Biochemist: The nanobody covers a patch of the large ribosomal subunit protein uL23, from a candidate phyla bacterium. The patch combines one face of a helix with a neighbouring strand and the loop after it. It is largely greasy, with a few charged residues around it. Both chains are numbered sequentially as shown.

Target sequence: MFSTTGRYVFRVDRNANKIEVKKAIEKVYDVHVVKVNIANVQGKSRRQGRVMGRTQDWKKAIVTLKQGEKISGLAEGI

Starting nanobody: QVQLQESGGGLVQAGGSLRLSCAASGNTRSILEMGWYRQAPGKEREFVAAIIILNIAQYADSVKGRFTISRDNAKNTVYLQMNSLKPEDTAVYYCASNLGKYWGQGTQVTVSS

Folding the sequences together gives this model.
Amino acid sequence: MFSTTGRYVFRVDRNANKIEVKKAIEKVYDVHVVKVNIANVQGKSRRQGRVMGRTQDWKKAIVTLKQGEKISGLAEGI
Amino acid sequence: QVQLQESGGGLVQAGGSLRLSCAASGNTRSILEMGWYRQAPGKEREFVAAIIILNIAQYADSVKGRFTISRDNAKNTVYLQMNSLKPEDTAVYYCASNLGKYWGQGTQVTVSS
């Protein structure tokens, strides 16, 4: 079974792009990001009385760090 | 340096909601990251959520889908919206910045069944 260390999942704004996310993570955590994959997450349907509505869609960024690097204090994802 | 002050804790029934606030003061230009940790009695402090620039956020698996971290840069304040609370969420919640370089005093959250 391969290790999933070095992958972190973040919630990002709908207008986020890979380059901005990579640079932000590298700047804040002083790590090297090998890749960023961005996926859309569909909002949930919700009902309040007779009205149907949905929560807003959002994006997740799956951030892969250089082998051996970690962001201390954050939970690793997937 | 940086001072952090939490507020918004209290007692709530299971399934309820609370919103925590953390106001930062002092040298706030040095803040790169703000987050929330919690510590239940007899347990180690654990990560809850963090937010950085561009509203990039991360959550512990135990709170994903229930908690939302957000910030108001004009007020130097970070919020933790906690929905669908469970008794297991009972803890002292601490605001922290820069991966635990600065800590607040903590605010008690108690979720009754």

Nothing here has been measured: the structures and the effects on binding are all computed.

Which contacts does the starting model show?

Structural biologist: Most come from the binder's CDR2. Its I52 lies against V28 and Y29 on the target helix, I53 against A24 and L54 against E20. Binder N55 hydrogen-bonds to target D13, in the loop. I56 sits among target F10, V12 and V21, while the backbone of A57 bonds to the backbone of R11 on the strand. Q58 touches F10 and L74, and its side chain bonds to the backbone of A75. Y59 lies on R11. Outside CDR2, L32 in CDR1 meets V28, F47 in the framework meets L74, and L99 in CDR3 meets Y29.

Biochemist: Take CDR2 first, with I to V at position 52. What does that do?

Structural biologist: The variant is predicted to bind worse, so the template stays as it is. I52 rests on the target's V28 and Y29, but the model can't place V52 reliably. V is smaller, so it probably fills the space beside those residues less well.

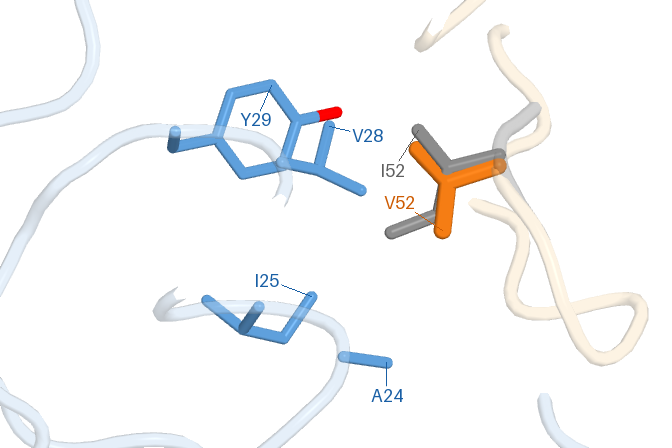
I to V at position 52, with the old side chain in gray, the new one in orange and target residues A24, I25, V28 and Y29 in blue. Only one of the repeated predictions is pictured each time, with dashes for its possible hydrogen bonds; the description keeps to bonds found in a majority of the models.

Biochemist: Now keep that mutation and add L to F at position 32, in CDR1.

Structural biologist: Predicted binding is again reduced, and the template is kept. In the template, L32 and I52 both touch target V28, and I52 also touches Y29. Neither new side chain has a dependable position in the model. V52 is already unfavorable by itself, so this pair can't show what F32 contributes.

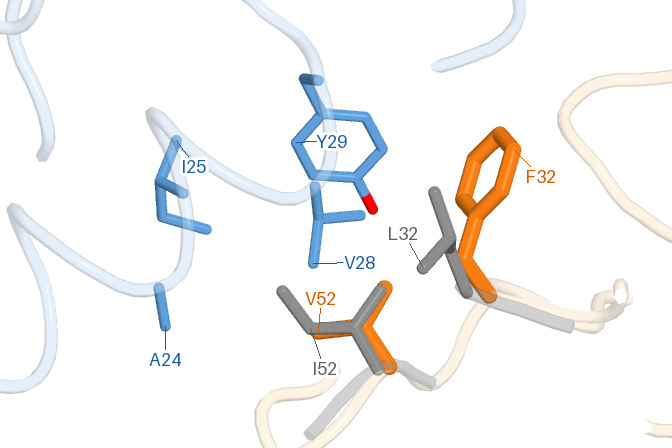
I to V at position 52 and L to F at position 32, near target residues A24, I25, V28 and Y29.

Biochemist: What about I to W at position 56 together with A to Y at position 57?

Structural biologist: This is a much poorer predicted binder, and the template doesn't change. I56 sits among target F10, V12 and V21, and A57 pairs with R11 through its backbone. With both mutations, neither contact can be read with confidence. Two large aromatic side chains may be too bulky here, though the pair doesn't say which one matters more.

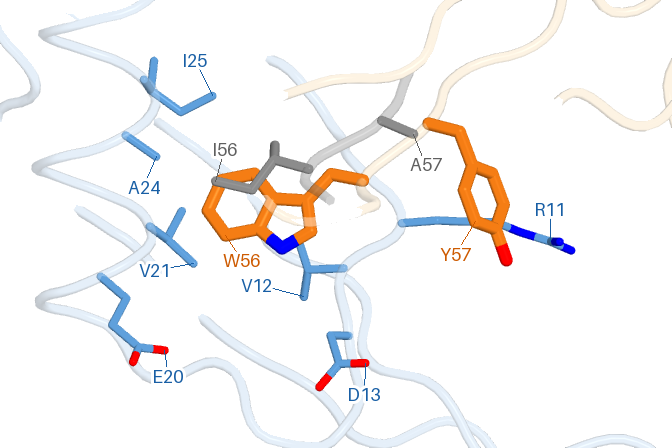
I to W at position 56 and A to Y at position 57, beside target residues including R11, V12, V21 and A24.

Biochemist: Next is Q to A at position 58, at the end of CDR2.

Structural biologist: This variant is predicted to bind better, and it becomes the template. Q58 touches target F10 and L74 and bonds through its side chain to the backbone of A75. A58 gives up that bond but still touches F10 and L74. Perhaps the bond didn't repay the cost of burying a polar side chain against greasy neighbours.

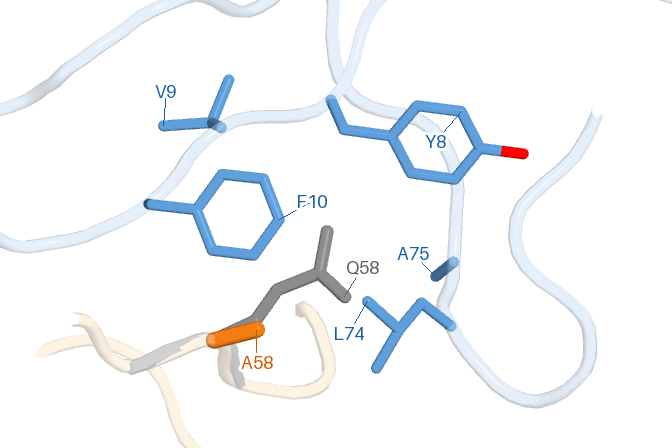
Q to A at position 58, with target residues Y8, V9, F10, L74 and A75.

Biochemist: With A58 in place, try I to L at position 53.

Structural biologist: There is a large predicted loss, so the template stays. I53 rests on target A24, and L53 has no trustworthy placement. The two side chains are equally greasy and about the same size, so only their shape differs. The contacts don't reveal why that should matter so much.

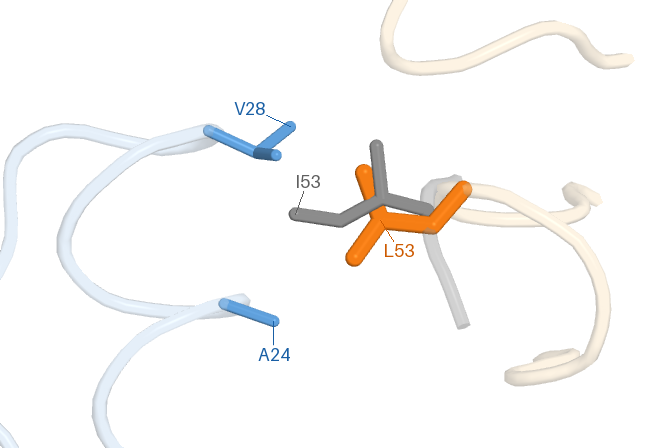
I to L at position 53, with target residues A24 and V28.

Biochemist: Back to position 52, this time I to Y.

Structural biologist: Predicted binding falls a long way, and the template is retained. I52 contacts target V28 and Y29, whereas the model offers no firm position for Y52. The likely problem is size, since a large ring has to fit where a mid-sized aliphatic chain sat.

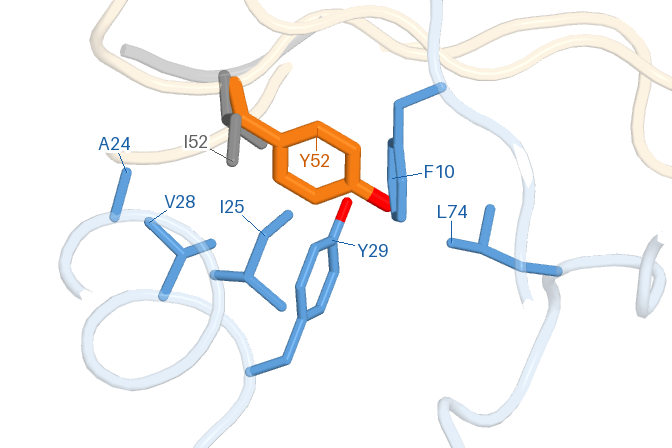
I to Y at position 52, laid onto the earlier design's pose, with target residues including F10, A24, V28 and Y29.

Biochemist: And I to W at position 56, without the change at 57?

Structural biologist: It is a far worse predicted binder, and the template holds. W56 alone is enough for a heavy loss, although Y57 could still have added to the earlier one. I56 touches target F10, V12 and V21, but W56 can't be placed with confidence. It is probably too large for the space I56 occupies.

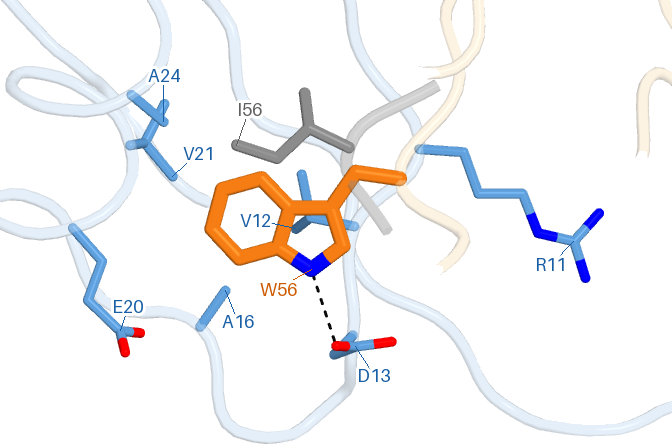
I to W at position 56, with target residues including V12, A16, E20, V21 and A24.

Biochemist: What if position 56 goes from I to D?

Structural biologist: Predicted binding is again greatly reduced, and the template remains. The surroundings are the same greasy target residues, F10, V12 and V21, and the model gives D56 no reliable pose. A negative charge is likely to be costly there, because those neighbours offer it no polar partner.

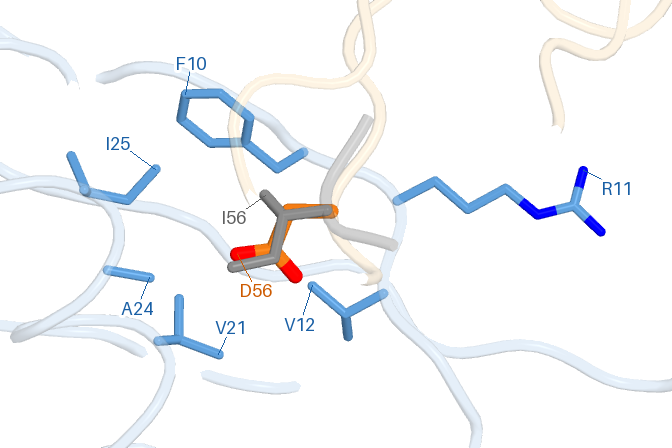
I to D at position 56, laid onto the earlier design's pose, with target residues including F10, V12 and V21.

Biochemist: Consider two mutations outside CDR2: L to G at position 32 and L to I at position 99, in CDR3.

Structural biologist: The pair is predicted to bind worse, and the template is kept. At position 32, both L and G come only lightly near target V28. At position 99, L rests on Y29, while I loses that contact and just grazes V28. The lost Y29 contact may contribute, but the mutations came together, so neither can be blamed alone.

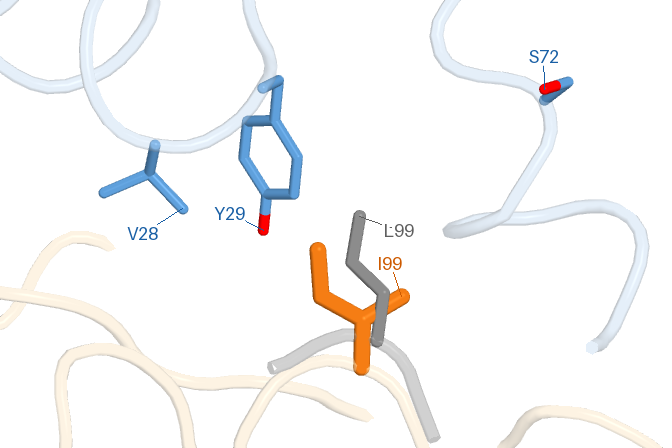
L to I at position 99, with target residues V28, Y29 and S72.

Biochemist: Now E to A at position 33, in CDR1, with L to I at position 54, in CDR2.

Structural biologist: The predicted loss is large, and the template is unchanged. E33 only brushes target V28 and Y29, while L54 lies against E20. Neither A33 nor I54 has a pose worth trusting. The contacts don't explain so large a drop, nor can the pair be separated.

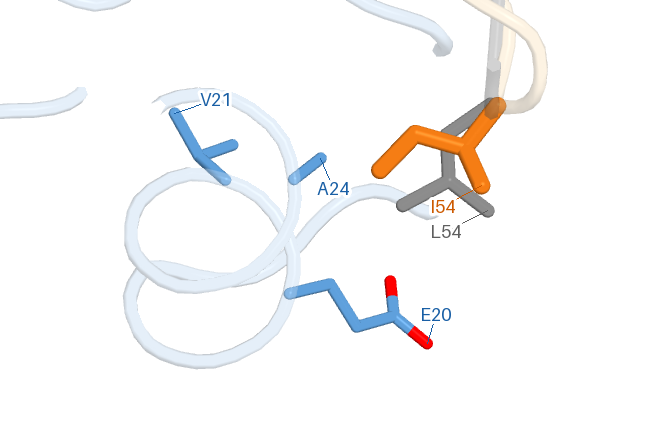
L to I at position 54, with target residues E20, V21 and A24.

Biochemist: Position 57 again, with A to W.

Structural biologist: This one is a poorer predicted binder, so the template stands. W57 keeps the backbone bond to target R11 and adds contacts with R11, V12 and D13, and binder I52 gains F10. In exchange, binder L54 loses E20, A58 loses L74 and Y59 loses R11. The bulky ring may be gaining its own contacts at its neighbours' expense.

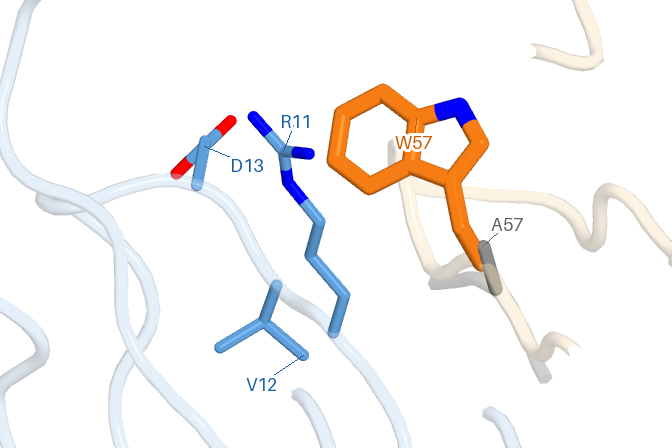
A to W at position 57, with target residues R11, V12 and D13.

Biochemist: How about I to F at position 52?

Structural biologist: It is predicted to bind much worse, and the template stays. As with Y52, the contacts with target V28 and Y29 are replaced by an uncertain pose. F has no hydroxyl group, so polarity can't be the whole problem, and the bulk of the ring is the likelier one.

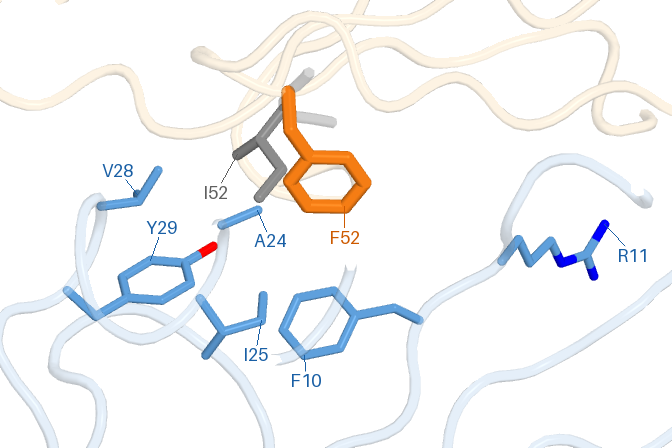
I to F at position 52, with target residues including F10, A24, V28 and Y29.

Biochemist: And L to M at position 32, on its own?

Structural biologist: Predicted binding is essentially unchanged, so the template is kept. L32 only just reaches target V28, while M32 makes fuller contact with both K27 and V28. That extra contact brings no predicted gain. The position may lie too far toward the edge to count for much.

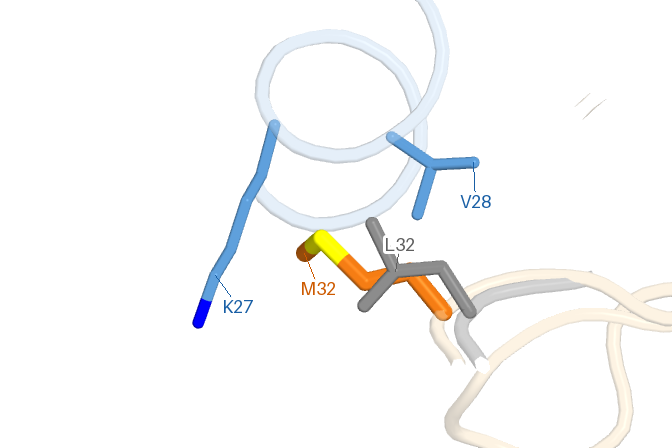
L to M at position 32, with target residues K27 and V28.

Biochemist: Y to W at position 59?

Structural biologist: Predicted binding is reduced, and the template remains. Both Y59 and W59 lie against target R11, so the listed contacts give no reason for the loss.

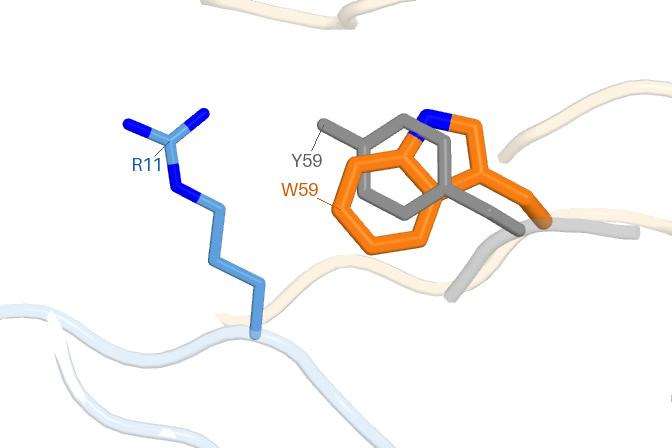
Y to W at position 59, with target residue R11.

Biochemist: Position 55 faces the target's loop. Try N to T there.

Structural biologist: That gives a large predicted loss, and the template doesn't move. N55 hydrogen-bonds to target D13 and also rests against it, but T55 can't be placed reliably. T is polar too, so polarity alone doesn't seem to be enough. Its different size and shape may not suit D13.

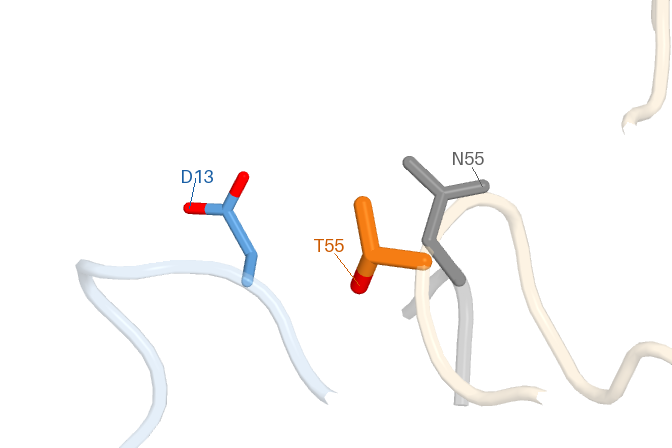
N to T at position 55, with target residue D13.

Biochemist: And N to Y at the same position?

Structural biologist: This is also a far poorer predicted binder, and the template is kept. Y55 can form hydrogen bonds in principle, yet the model shows no dependable contact with target D13. Its ring is much larger than N, which probably disturbs the fit.

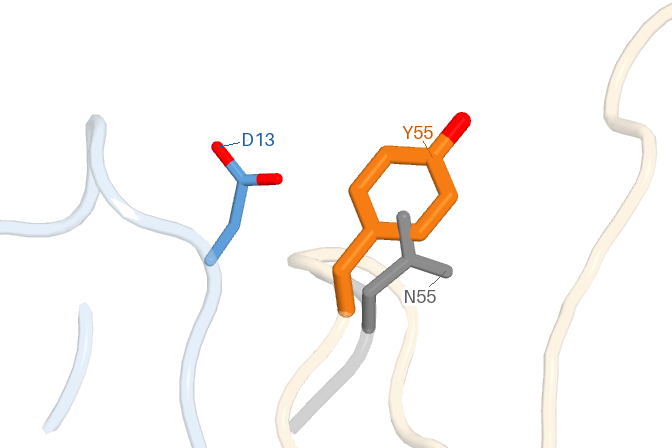
N to Y at position 55, with target residue D13.

Biochemist: Now E to Y at position 33, by itself.

Structural biologist: Predicted binding drops sharply, and the template stays. E33 makes only slight contact with target V28 and Y29, and Y33 has no firm pose. Such a light contact doesn't account for the size of the loss.

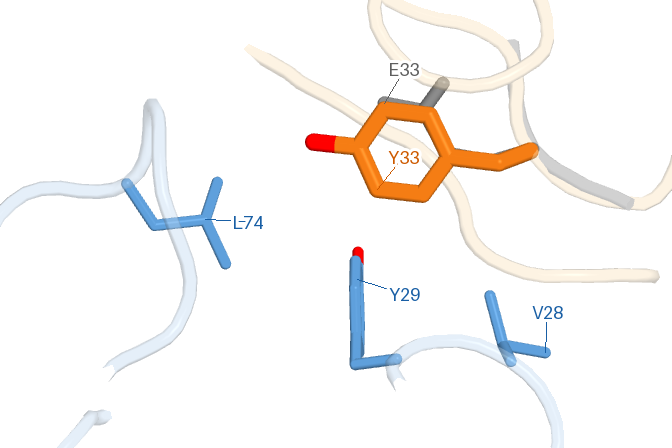
E to Y at position 33, laid onto the earlier design's pose, with target residues V28, Y29 and L74.

Biochemist: Return to position 57, with A to I.

Structural biologist: Here there is a predicted gain, and this variant becomes the template. The backbone bond to target R11 is the same with A57 and I57, and no new side-chain contact is listed. The contacts therefore don't explain the improvement.

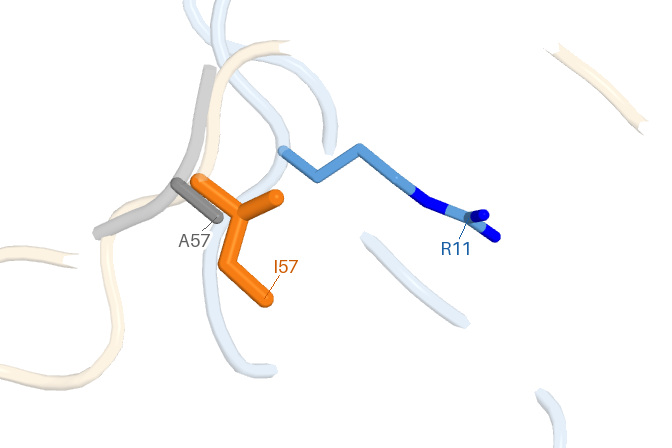
A to I at position 57, with target residue R11.

Biochemist: With I57 and A58 both present, consider I to L at position 52 with L to Y at position 54.

Structural biologist: The pair is predicted to bind better and replaces the template. L52 still touches target V28 and Y29. Y54 keeps E20 and adds A24, perhaps because its side chain is larger. Binder L99 also gains V28, and N55 shows its bond and contact with D13, while I53 loses V28. Neither mutation was tried alone in this setting, so the credit is shared.

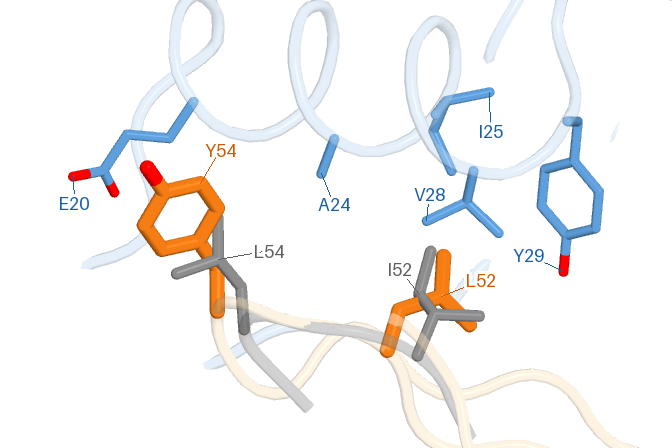
I to L at position 52 and L to Y at position 54, with target residues E20, A24, I25, V28 and Y29.

Biochemist: Which design is best overall, and how far has it come?

Structural biologist: It is this latest template, with L52, Y54, I57 and A58. It is predicted to bind far better than the starting nanobody, though confidence in its modelled interface is only moderate.

Best design: QVQLQESGGGLVQAGGSLRLSCAASGNTRSILEMGWYRQAPGKEREFVAAILIYNIIAYADSVKGRFTISRDNAKNTVYLQMNSLKPEDTAVYYCASNLGKYWGQGTQVTVSS

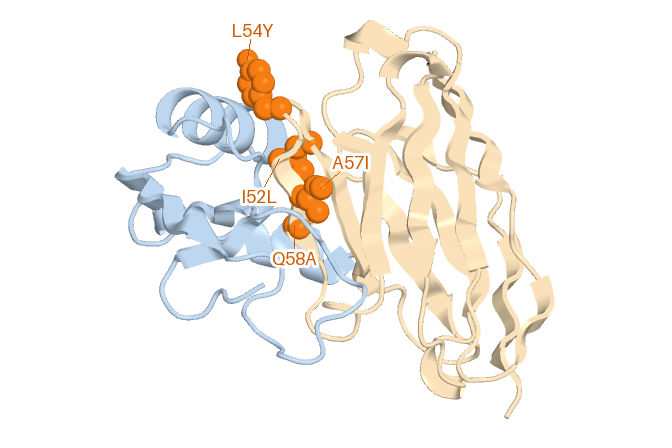
The whole final complex, with the target in pale blue, the binder in pale orange and the side chains that differ from the start as orange spheres.

Biochemist: So what does this target want from a binder?

Structural biologist: The predictions favor a mostly greasy CDR2 with closely matched sizes. At binder position 52, facing target V28 and Y29, they favor a mid-sized aliphatic chain: I beats V, F and Y, and L does well alongside Y54. Position 56, among F10, V12 and V21, favors I, with W and D both costly. Position 53, on A24, favors I over L.

Position 55 favors N beside D13, since T and Y both lose heavily. Position 57 bonds to R11 through its backbone, and there I is favored over A, and A over W. At 58, near F10, small A is favored over Q, even without the bond to A75. Y54 looks promising against E20 and A24, but only as part of a pair.

Around this core, the predictions favor keeping Y59 over W and E33 over Y, for reasons the contacts don't show. Position 32 accepts L or M equally. L99 is worth keeping, though its one replacement was tested only alongside another change. What the predictions most clearly advise against is a large aromatic ring at 52, 56 or 57, or a charge at 56. They also warn that added contacts don't guarantee better binding, as W57 and M32 both show.